# An antibody Fv against the loops of a blue copper domain

How do you grip a surface with so little grease on it? The site on this blue (type 1) copper domain-containing protein, from a Gemmatimonadota bacterium, consisted mostly of loops, with a few hydrophobic side chains scattered among small, polar and acidic residues. A binder had to cover the former without stranding the hydrogen-bonding groups of the latter. All structures and binding effects here were model predictions, and experiments might show otherwise.

The target sequence: MRARLMIVPLAAAILACGGSSDSTAPGTGSTGGTGGTGGTTPVATTSVEMLNTSFTPRAIRVAPGATVTWTNSDGIAHNVTFAAAANVPASANFAAGSVALQMPAAAGTYAYSCTLHPGMSGTVTVQ

The starting Fv: VH: EVQLQESGPSLVKPSQTLSLTCSVTGDSVASGIWSWIRKFPGNKLEYMGYIFRYGNTHYHPSLKSRISITRDTSKNQHYLQLSSVTTEDTATYYCANASLEYWGEGTLVTVSA VL: DIVLTQSPATLSVTPGDSVSLSCRASQSISNVLHWYQQKSHESPRLLIKYASESLSGIPSRFSGSGSGTDFTLSINSVETEDFGMYFCQQGLGLPATFGGGTKLEIK

The predicted pose of the binder on its target:
Amino acid sequence: MRARLMIVPLAAAILACGGSSDSTAPGTGSTGGTGGTGGTTPVATTSVEMLNTSFTPRAIRVAPGATVTWTNSDGIAHNVTFAAAANVPASANFAAGSVALQMPAAAGTYAYSCTLHPGMSGTVTVQ
Amino acid sequence: EVQLQESGPSLVKPSQTLSLTCSVTGDSVASGIWSWIRKFPGNKLEYMGYIFRYGNTHYHPSLKSRISITRDTSKNQHYLQLSSVTTEDTATYYCANASLEYWGEGTLVTVSA
Amino acid sequence: DIVLTQSPATLSVTPGDSVSLSCRASQSISNVLHWYQQKSHESPRLLIKYASESLSGIPSRFSGSGSGTDFTLSINSVETEDFGMYFCQQGLGLPATFGGGTKLEIK
């Protein structure tokens, strides 16, 4: 079942998140290992883009019970599917527009994926 | 409700550029993903390409050297340009949304001397 | 590219017959297979999305089934208005691709 489509302007959320800050990671590179400023820090946003068969940002941080919107910018079918323990109903498959899902109230990090494309995954940290 | 309408010339000479317009009502070209499809004589459908919400595009590999899909968000229109046409480009051209749920009426374009 | 093979190419039937049209994908496309009808001088009309999902305004005699690589469009008790071309289309991978079509014609 497809969630109610809502078109969310991604540009505003991206600007607020400072989504290009990944460039700060190079400061800790050691030979043979990946060191960094703690890897990918979850971005404070409720907007995620599905682009290049990826979730962008891959890791986000939201308030308890927040509604997160996923926008499909790939023109192929994707879905948003959380592990069963999260108790977040999976989205339907959709090729355009957006779906909105309410996150759990309980604090934690909740992994999700697109079940149509192996390796297409992300996380939502509720805190 | 989303509605799409193609417009442009019905006759184009070989080696010229085919230019078509898709006018969209009921949705914003700036926030959607929009596509062009053509149907050849003999009922073969070919997906030509998309324009995505940030203006980036994806083209069918066989057309990549000749195709351009662009948009004008102030007019709520998107455009197809196909350069160096031959008689093999004679087809009915459709614009559609990305999920191919909403199609324009189609416009027959004949490439002939 | 994901290739969709439709069979038969032509299906000749009498109104009232029930028929099945086949679409086979060259690789698994999960349920991301859509069916379109196109009558002469008309744009394609979406009949079934995601293999089996019904749409408002489409007669209930149309139904779809399958997943993975093998898909079927069924028309229960064909009516005279149903004659025309039928296409399957996959939306899993870019570029999107169509089958070669099945022509449903009166016997």

Numbering runs sequentially along each chain, rather than by an antibody scheme. Binder residues carry HC or LC, for heavy or light chain, and bare residues belong to the target. Each mutant was built on and compared with the best design so far, the reference.

## The light chain at L116, I76 and N93

With LC L92→Y, the modelled complex seemed more loosely bound. The CDR3 leucine had packed against L116 while its backbone hydrogen-bonded to H117. The tyrosine mutant settled into no reliable pose, so a poor fit for the larger ring was only a guess.

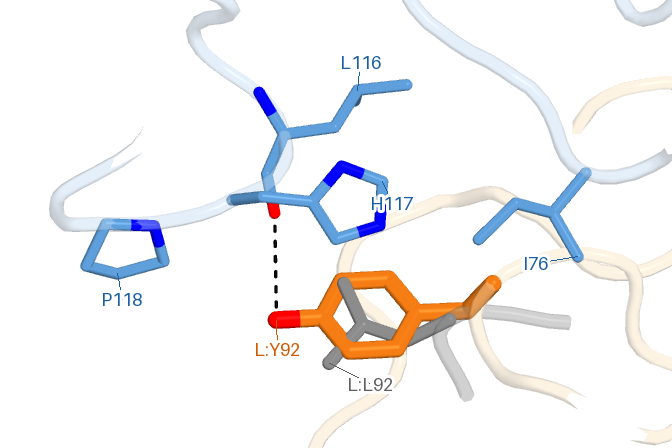
LC L92→Y near target I76, L116, H117 and P118, with the old side chain gray, the new one orange and the target blue. Here and below, any dashes link polar atoms that lie close in one sampled model; the text goes by what most predictions agree on, which may be fewer bonds.

LC L94→N raised a flag for a possible loss of predicted affinity. This leucine, also in CDR3, had rested against I76. The mutant could not be placed with confidence, but an amide would be a poor partner for isoleucine's hydrocarbon.

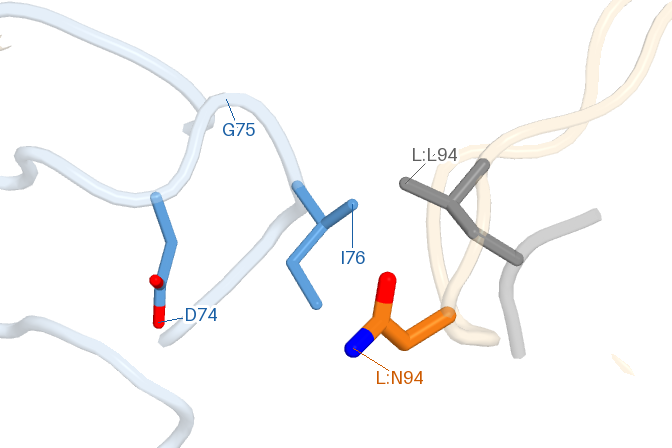
LC L94→N beside target D74, G75 and I76.

Owing to LC N31→A, the complex weakened in the model. The CDR1 asparagine had hydrogen-bonded to N93, which a methyl group cannot do. That may have been the cost, though the mutant's pose was too uncertain to tell.

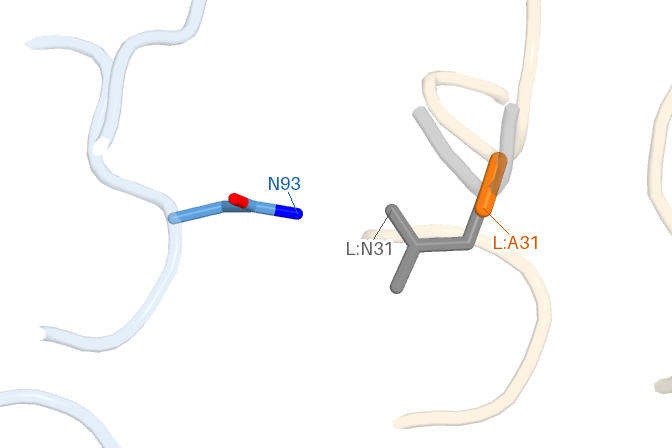
LC N31→A near target N93, with the mutant laid onto the earlier pose.

With LC L94→T in place, predicted binding was weaker than for the reference. Again there was no dependable pose. Threonine is shorter and more polar than leucine, and presumably covered I76 less well.

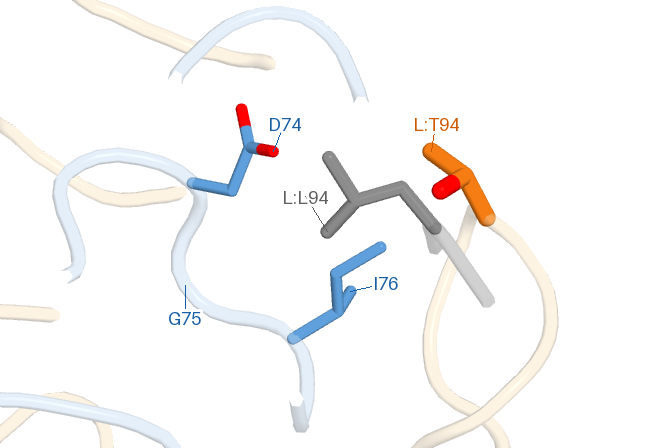
LC L94→T near target D74, G75 and I76, with the mutant laid onto the earlier pose.

## Around LC CDR3

With LC A96→L, the modelled complex seemed far more tightly bound, and this mutant became the reference. The CDR3 alanine had made no consistent contact, and the leucine only grazed G75 and I76. The pose moved, however: HC Y50 gained a hydrogen bond to the D74 backbone, while HC F52 stopped packing on D74 and HC Y54 on E49. So light a touch hardly explained the gain, and I suspected that the added bulk had reseated the Fv.

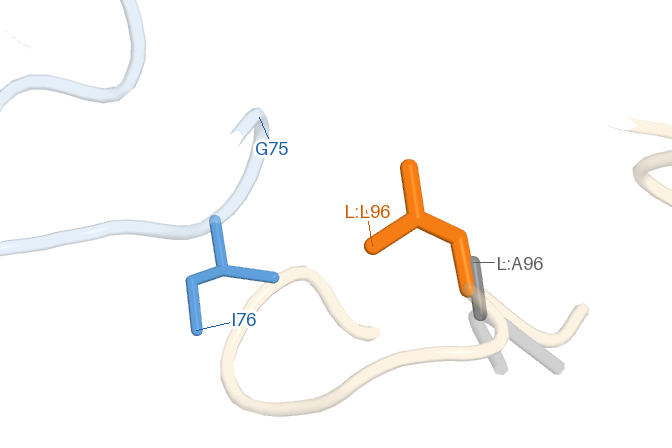
LC A96→L beside target G75 and I76.

The flag on LC L94→S was a possible drop in predicted affinity. Serine only brushed I76, where leucine had packed, and the shifted pose brought HC Y50 against D74. Like asparagine and threonine, it probably offered I76 too little nonpolar surface.

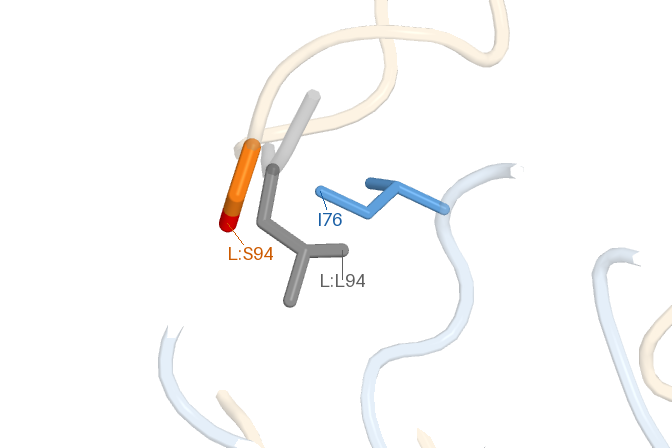
LC L94→S beside target I76, with the old binder laid onto the new pose.

Owing to LC L92→D, the predicted complex weakened sharply. No trustworthy pose emerged to replace the leucine's contacts with L116 and H117. A carboxylate beside L116 would plausibly have shed water with little in return.

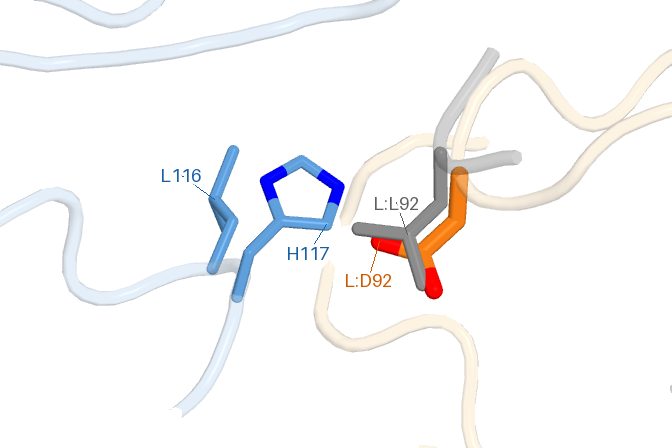
LC L92→D near target L116 and H117, with the mutant laid onto the earlier pose.

With LC L96→Q in place, computed binding fell below that of the reference. Glutamine did more than graze: it hydrogen-bonded to the G75 backbone and packed on I76, while the pose shifted and HC Y50 packed on D74. The contacts did not explain the loss, though burying an amide may have cost more than its bond repaid.

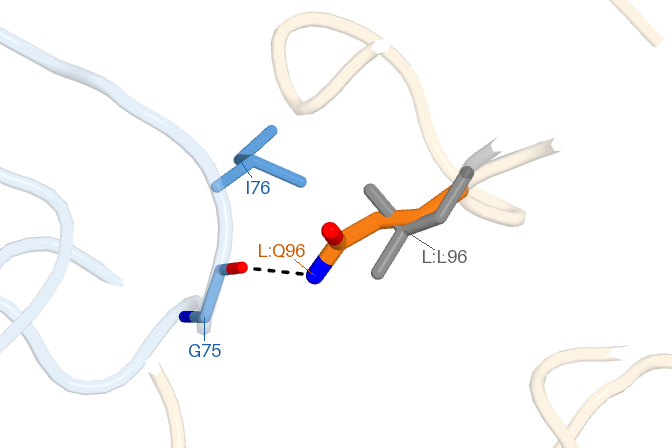
LC L96→Q beside target G75 and I76.

With LC Y50→Q, the complex seemed looser in the model. This CDR2 position traded ring packing on N93 for a hydrogen bond to that residue's backbone. In the altered pose, HC Y50 moved its backbone-directed bond from D74 to G75, and HC F52 regained D74. The broad face of tyrosine may have been worth more than the new bond.

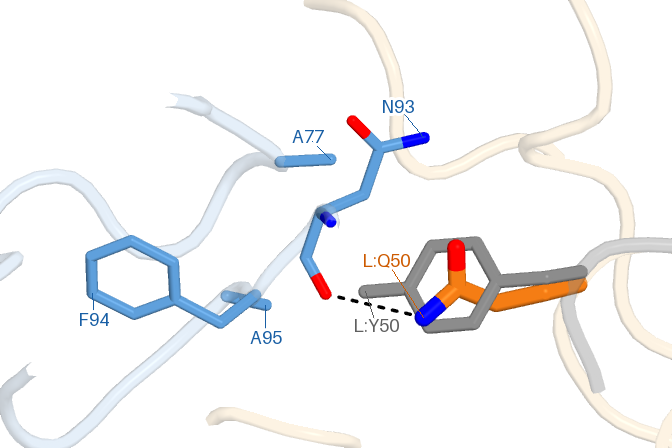
LC Y50→Q near target A77, N93, F94 and A95.

The combination of HC S31→R, LC N31→D, LC L92→Y and LC L94→R was flagged for a possible loss of predicted affinity. HC R31, like the serine, found no steady partner, and LC D31 kept the bond to N93. LC Y92 retained leucine's contacts and added a hydrogen bond to the L116 backbone. LC R94 left I76 for a salt bridge with D74 and a bond to its backbone, and HC F52 packed on D74. Uncovering I76 may have outweighed these polar gains, but no single substitution could be blamed.

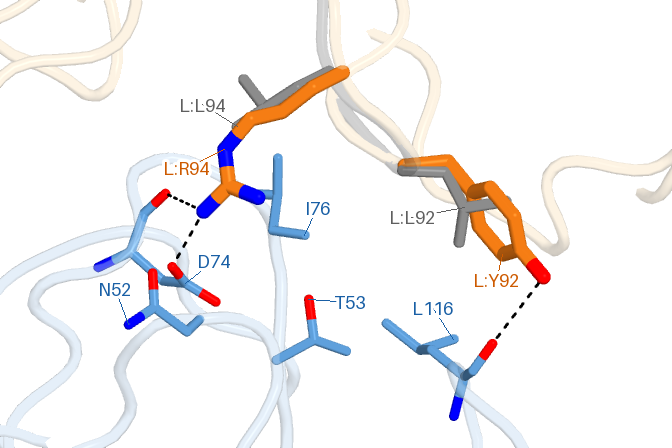
LC L92→Y and LC L94→R near target D74, I76 and L116, with the old binder laid onto the new pose.

Owing to LC L96→Y, the modelled complex weakened greatly. Like glutamine, tyrosine bonded to the G75 backbone and packed on I76. The pose shifted, and HC Y54 returned to E49. Extra contacts again failed to track the outcome; the position seemed to suit a medium aliphatic side chain better than a small, polar or bulky one.

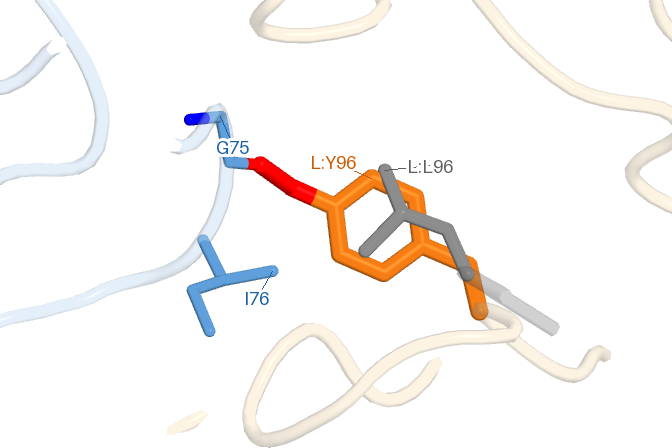
LC L96→Y beside target G75 and I76.

With LC L92→Y in place, now alongside LC L96, predicted binding was weaker than for the reference. This time there was a pose to read, albeit a shifted one. The backbone bond to H117 survived, and tyrosine bonded to the L116 backbone, but its packing moved from L116 to H117. Leucine was apparently the better fit here.

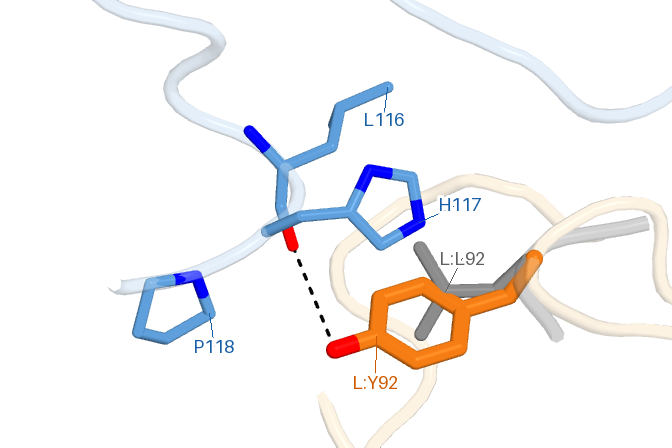
LC L92→Y near target L116, H117 and P118.

## HC CDR2 and the surrounding loops

With HC S31→Y, HC Y50→N, HC R53→V and LC Y50→T together, the modelled complex seemed far more loosely bound. HC S31 had had no steady contact, but HC Y50 had bonded to the D74 backbone, HC R53 had skimmed E49, T71 and S73, and LC Y50 had covered N93. Shortening those side chains may have removed support from both chains at once, but without a credible pose the loss could not be apportioned.

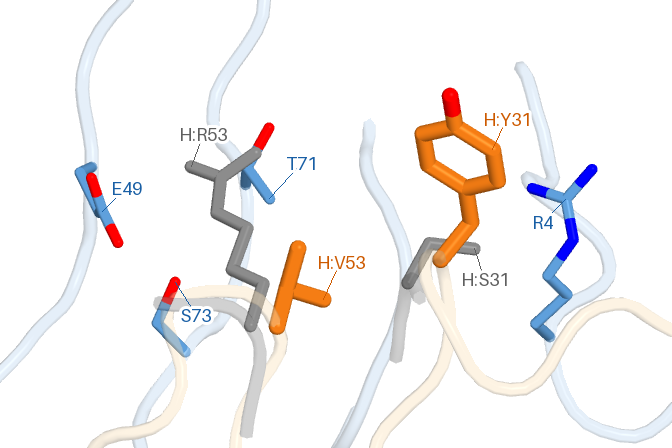
HC R53→V and HC S31→Y near target E49, T71 and S73, with the mutant laid onto the earlier pose.

HC Y50→I was flagged as probably neutral for predicted affinity, and the reference stayed. Isoleucine gave up the bond to the D74 backbone and only grazed G75. As the pose adjusted, HC F52 packed on D74 and HC Y54 on E49, perhaps in compensation. The tyrosine's bond was evidently dispensable.

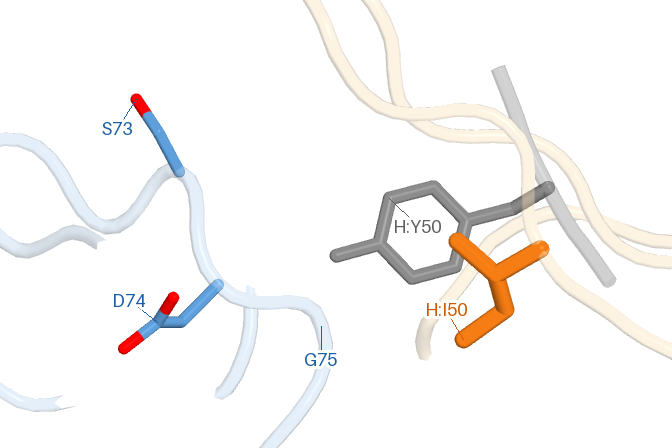
HC Y50→I beside target S73, D74 and G75.

Owing to HC F52→N, the predicted complex strengthened markedly, giving a new reference. Phenylalanine had simply packed on S73, whereas asparagine kept that packing and hydrogen-bonded to the S73 backbone. Elsewhere, HC Y50 gained packing on D74, HC Y54 on E49 and LC L92 on H117. A compact amide likely suited this polar loop better than a phenyl ring, and may have let the rest of the interface close up.

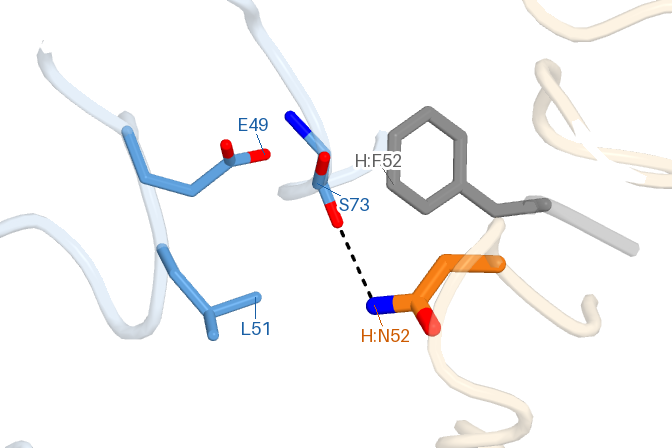
HC F52→N near target E49, L51 and S73.

With HC S31→D, HC I33→L, LC N31→Q and LC Y50→H in place, computed binding was weaker than for the reference. The pose shifted. HC D31, like serine, made no steady contact, while HC L33 extended its packing from S73 to D74 and G75. LC Q31 lost the bond to N93, and LC H50 held N93 but lost the tyrosine's packing on A77. Those light-chain losses were plausible causes, though neither was tested separately.

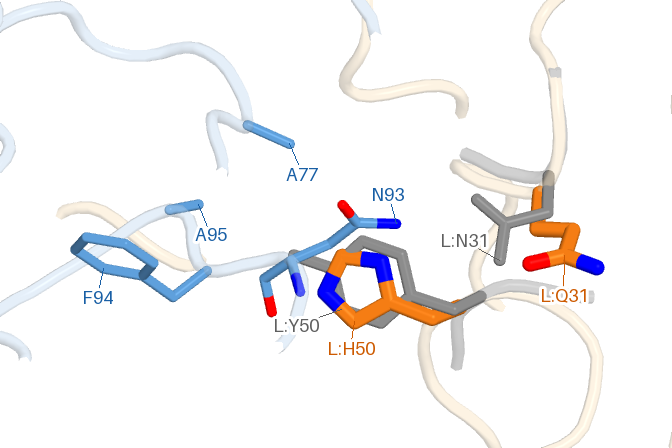
LC Y50→H and LC N31→Q near target A77, N93, F94 and A95.

With HC Y54→L, HC A98→G, HC S99→N and LC S30→I, the modelled complex seemed more tightly bound, and all four were kept. HC L54 still packed on E49 but gave up the tyrosine's hydrogen bond to it and its packing on S73. In HC CDR3, HC G98 skimmed A95 and A96 as alanine had, and HC N99 now brushed them too. LC I30, in CDR1, packed on L116, which serine had scarcely reached. That hydrophobic pairing was an attractive explanation, but the credit belonged to the group.

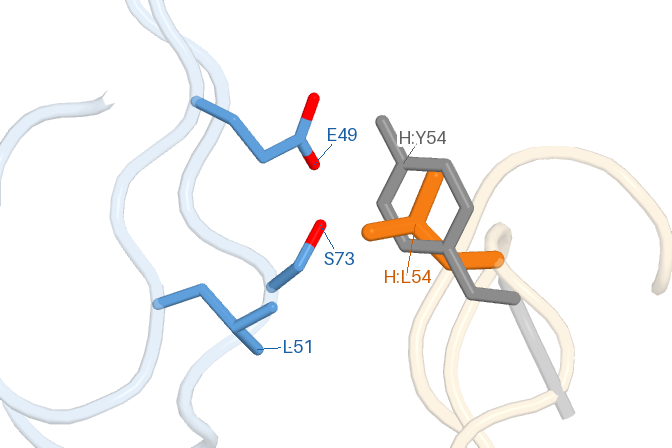
HC Y54→L near target E49, L51 and S73.

## The assembled interface

That mutant was the best overall, with a confidently modelled interface and far stronger predicted binding than the start. It carried LC S30→I, LC A96→L, HC F52→N, HC Y54→L, HC A98→G and HC S99→N.

Its sequence: VH: EVQLQESGPSLVKPSQTLSLTCSVTGDSVASGIWSWIRKFPGNKLEYMGYINRLGNTHYHPSLKSRISITRDTSKNQHYLQLSSVTTEDTATYYCANGNLEYWGEGTLVTVSA VL: DIVLTQSPATLSVTPGDSVSLSCRASQSIINVLHWYQQKSHESPRLLIKYASESLSGIPSRFSGSGSGTDFTLSINSVETEDFGMYFCQQGLGLPLTFGGGTKLEIK

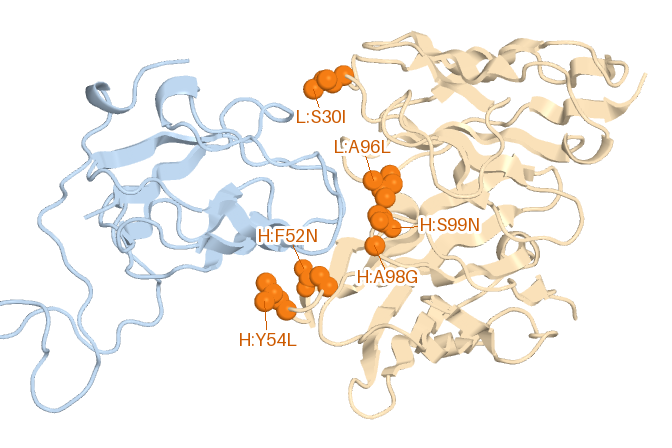
The whole final complex, with the target pale blue, the binder pale orange and side chains that differ from the start as orange spheres.

The predictions favored aliphatic cover for the target's hydrophobic residues: LC L94 on I76, and LC L92 on L116, joined there by LC V32 and, with less certain benefit, LC I30. Main-chain bonds from LC G91 to A77 and LC L92 to H117 anchored that loop. They also favored leucine at LC 96, despite its slight contact, and tyrosine at LC 50 across A77 and N93. Asparagine beat alanine at LC 31, although its bond to N93 was not among the final contacts.

On the polar side, they favored a small amide at HC 52, bonded to the S73 backbone. HC I33 packed on S73, HC L54 on E49, and HC R53 lay on T71 and formed a salt bridge with E49, though none was tested alone. HC 50, by D74 and G75, tolerated tyrosine or isoleucine.

What the predictions disfavored was polar or charged replacement of the LC CDR3 leucines, especially aspartate at LC 92 and tyrosine at LC 96. A new hydrogen bond paid off in the model when it replaced a ring against the polar S73 loop, but not when it cost one of those leucines.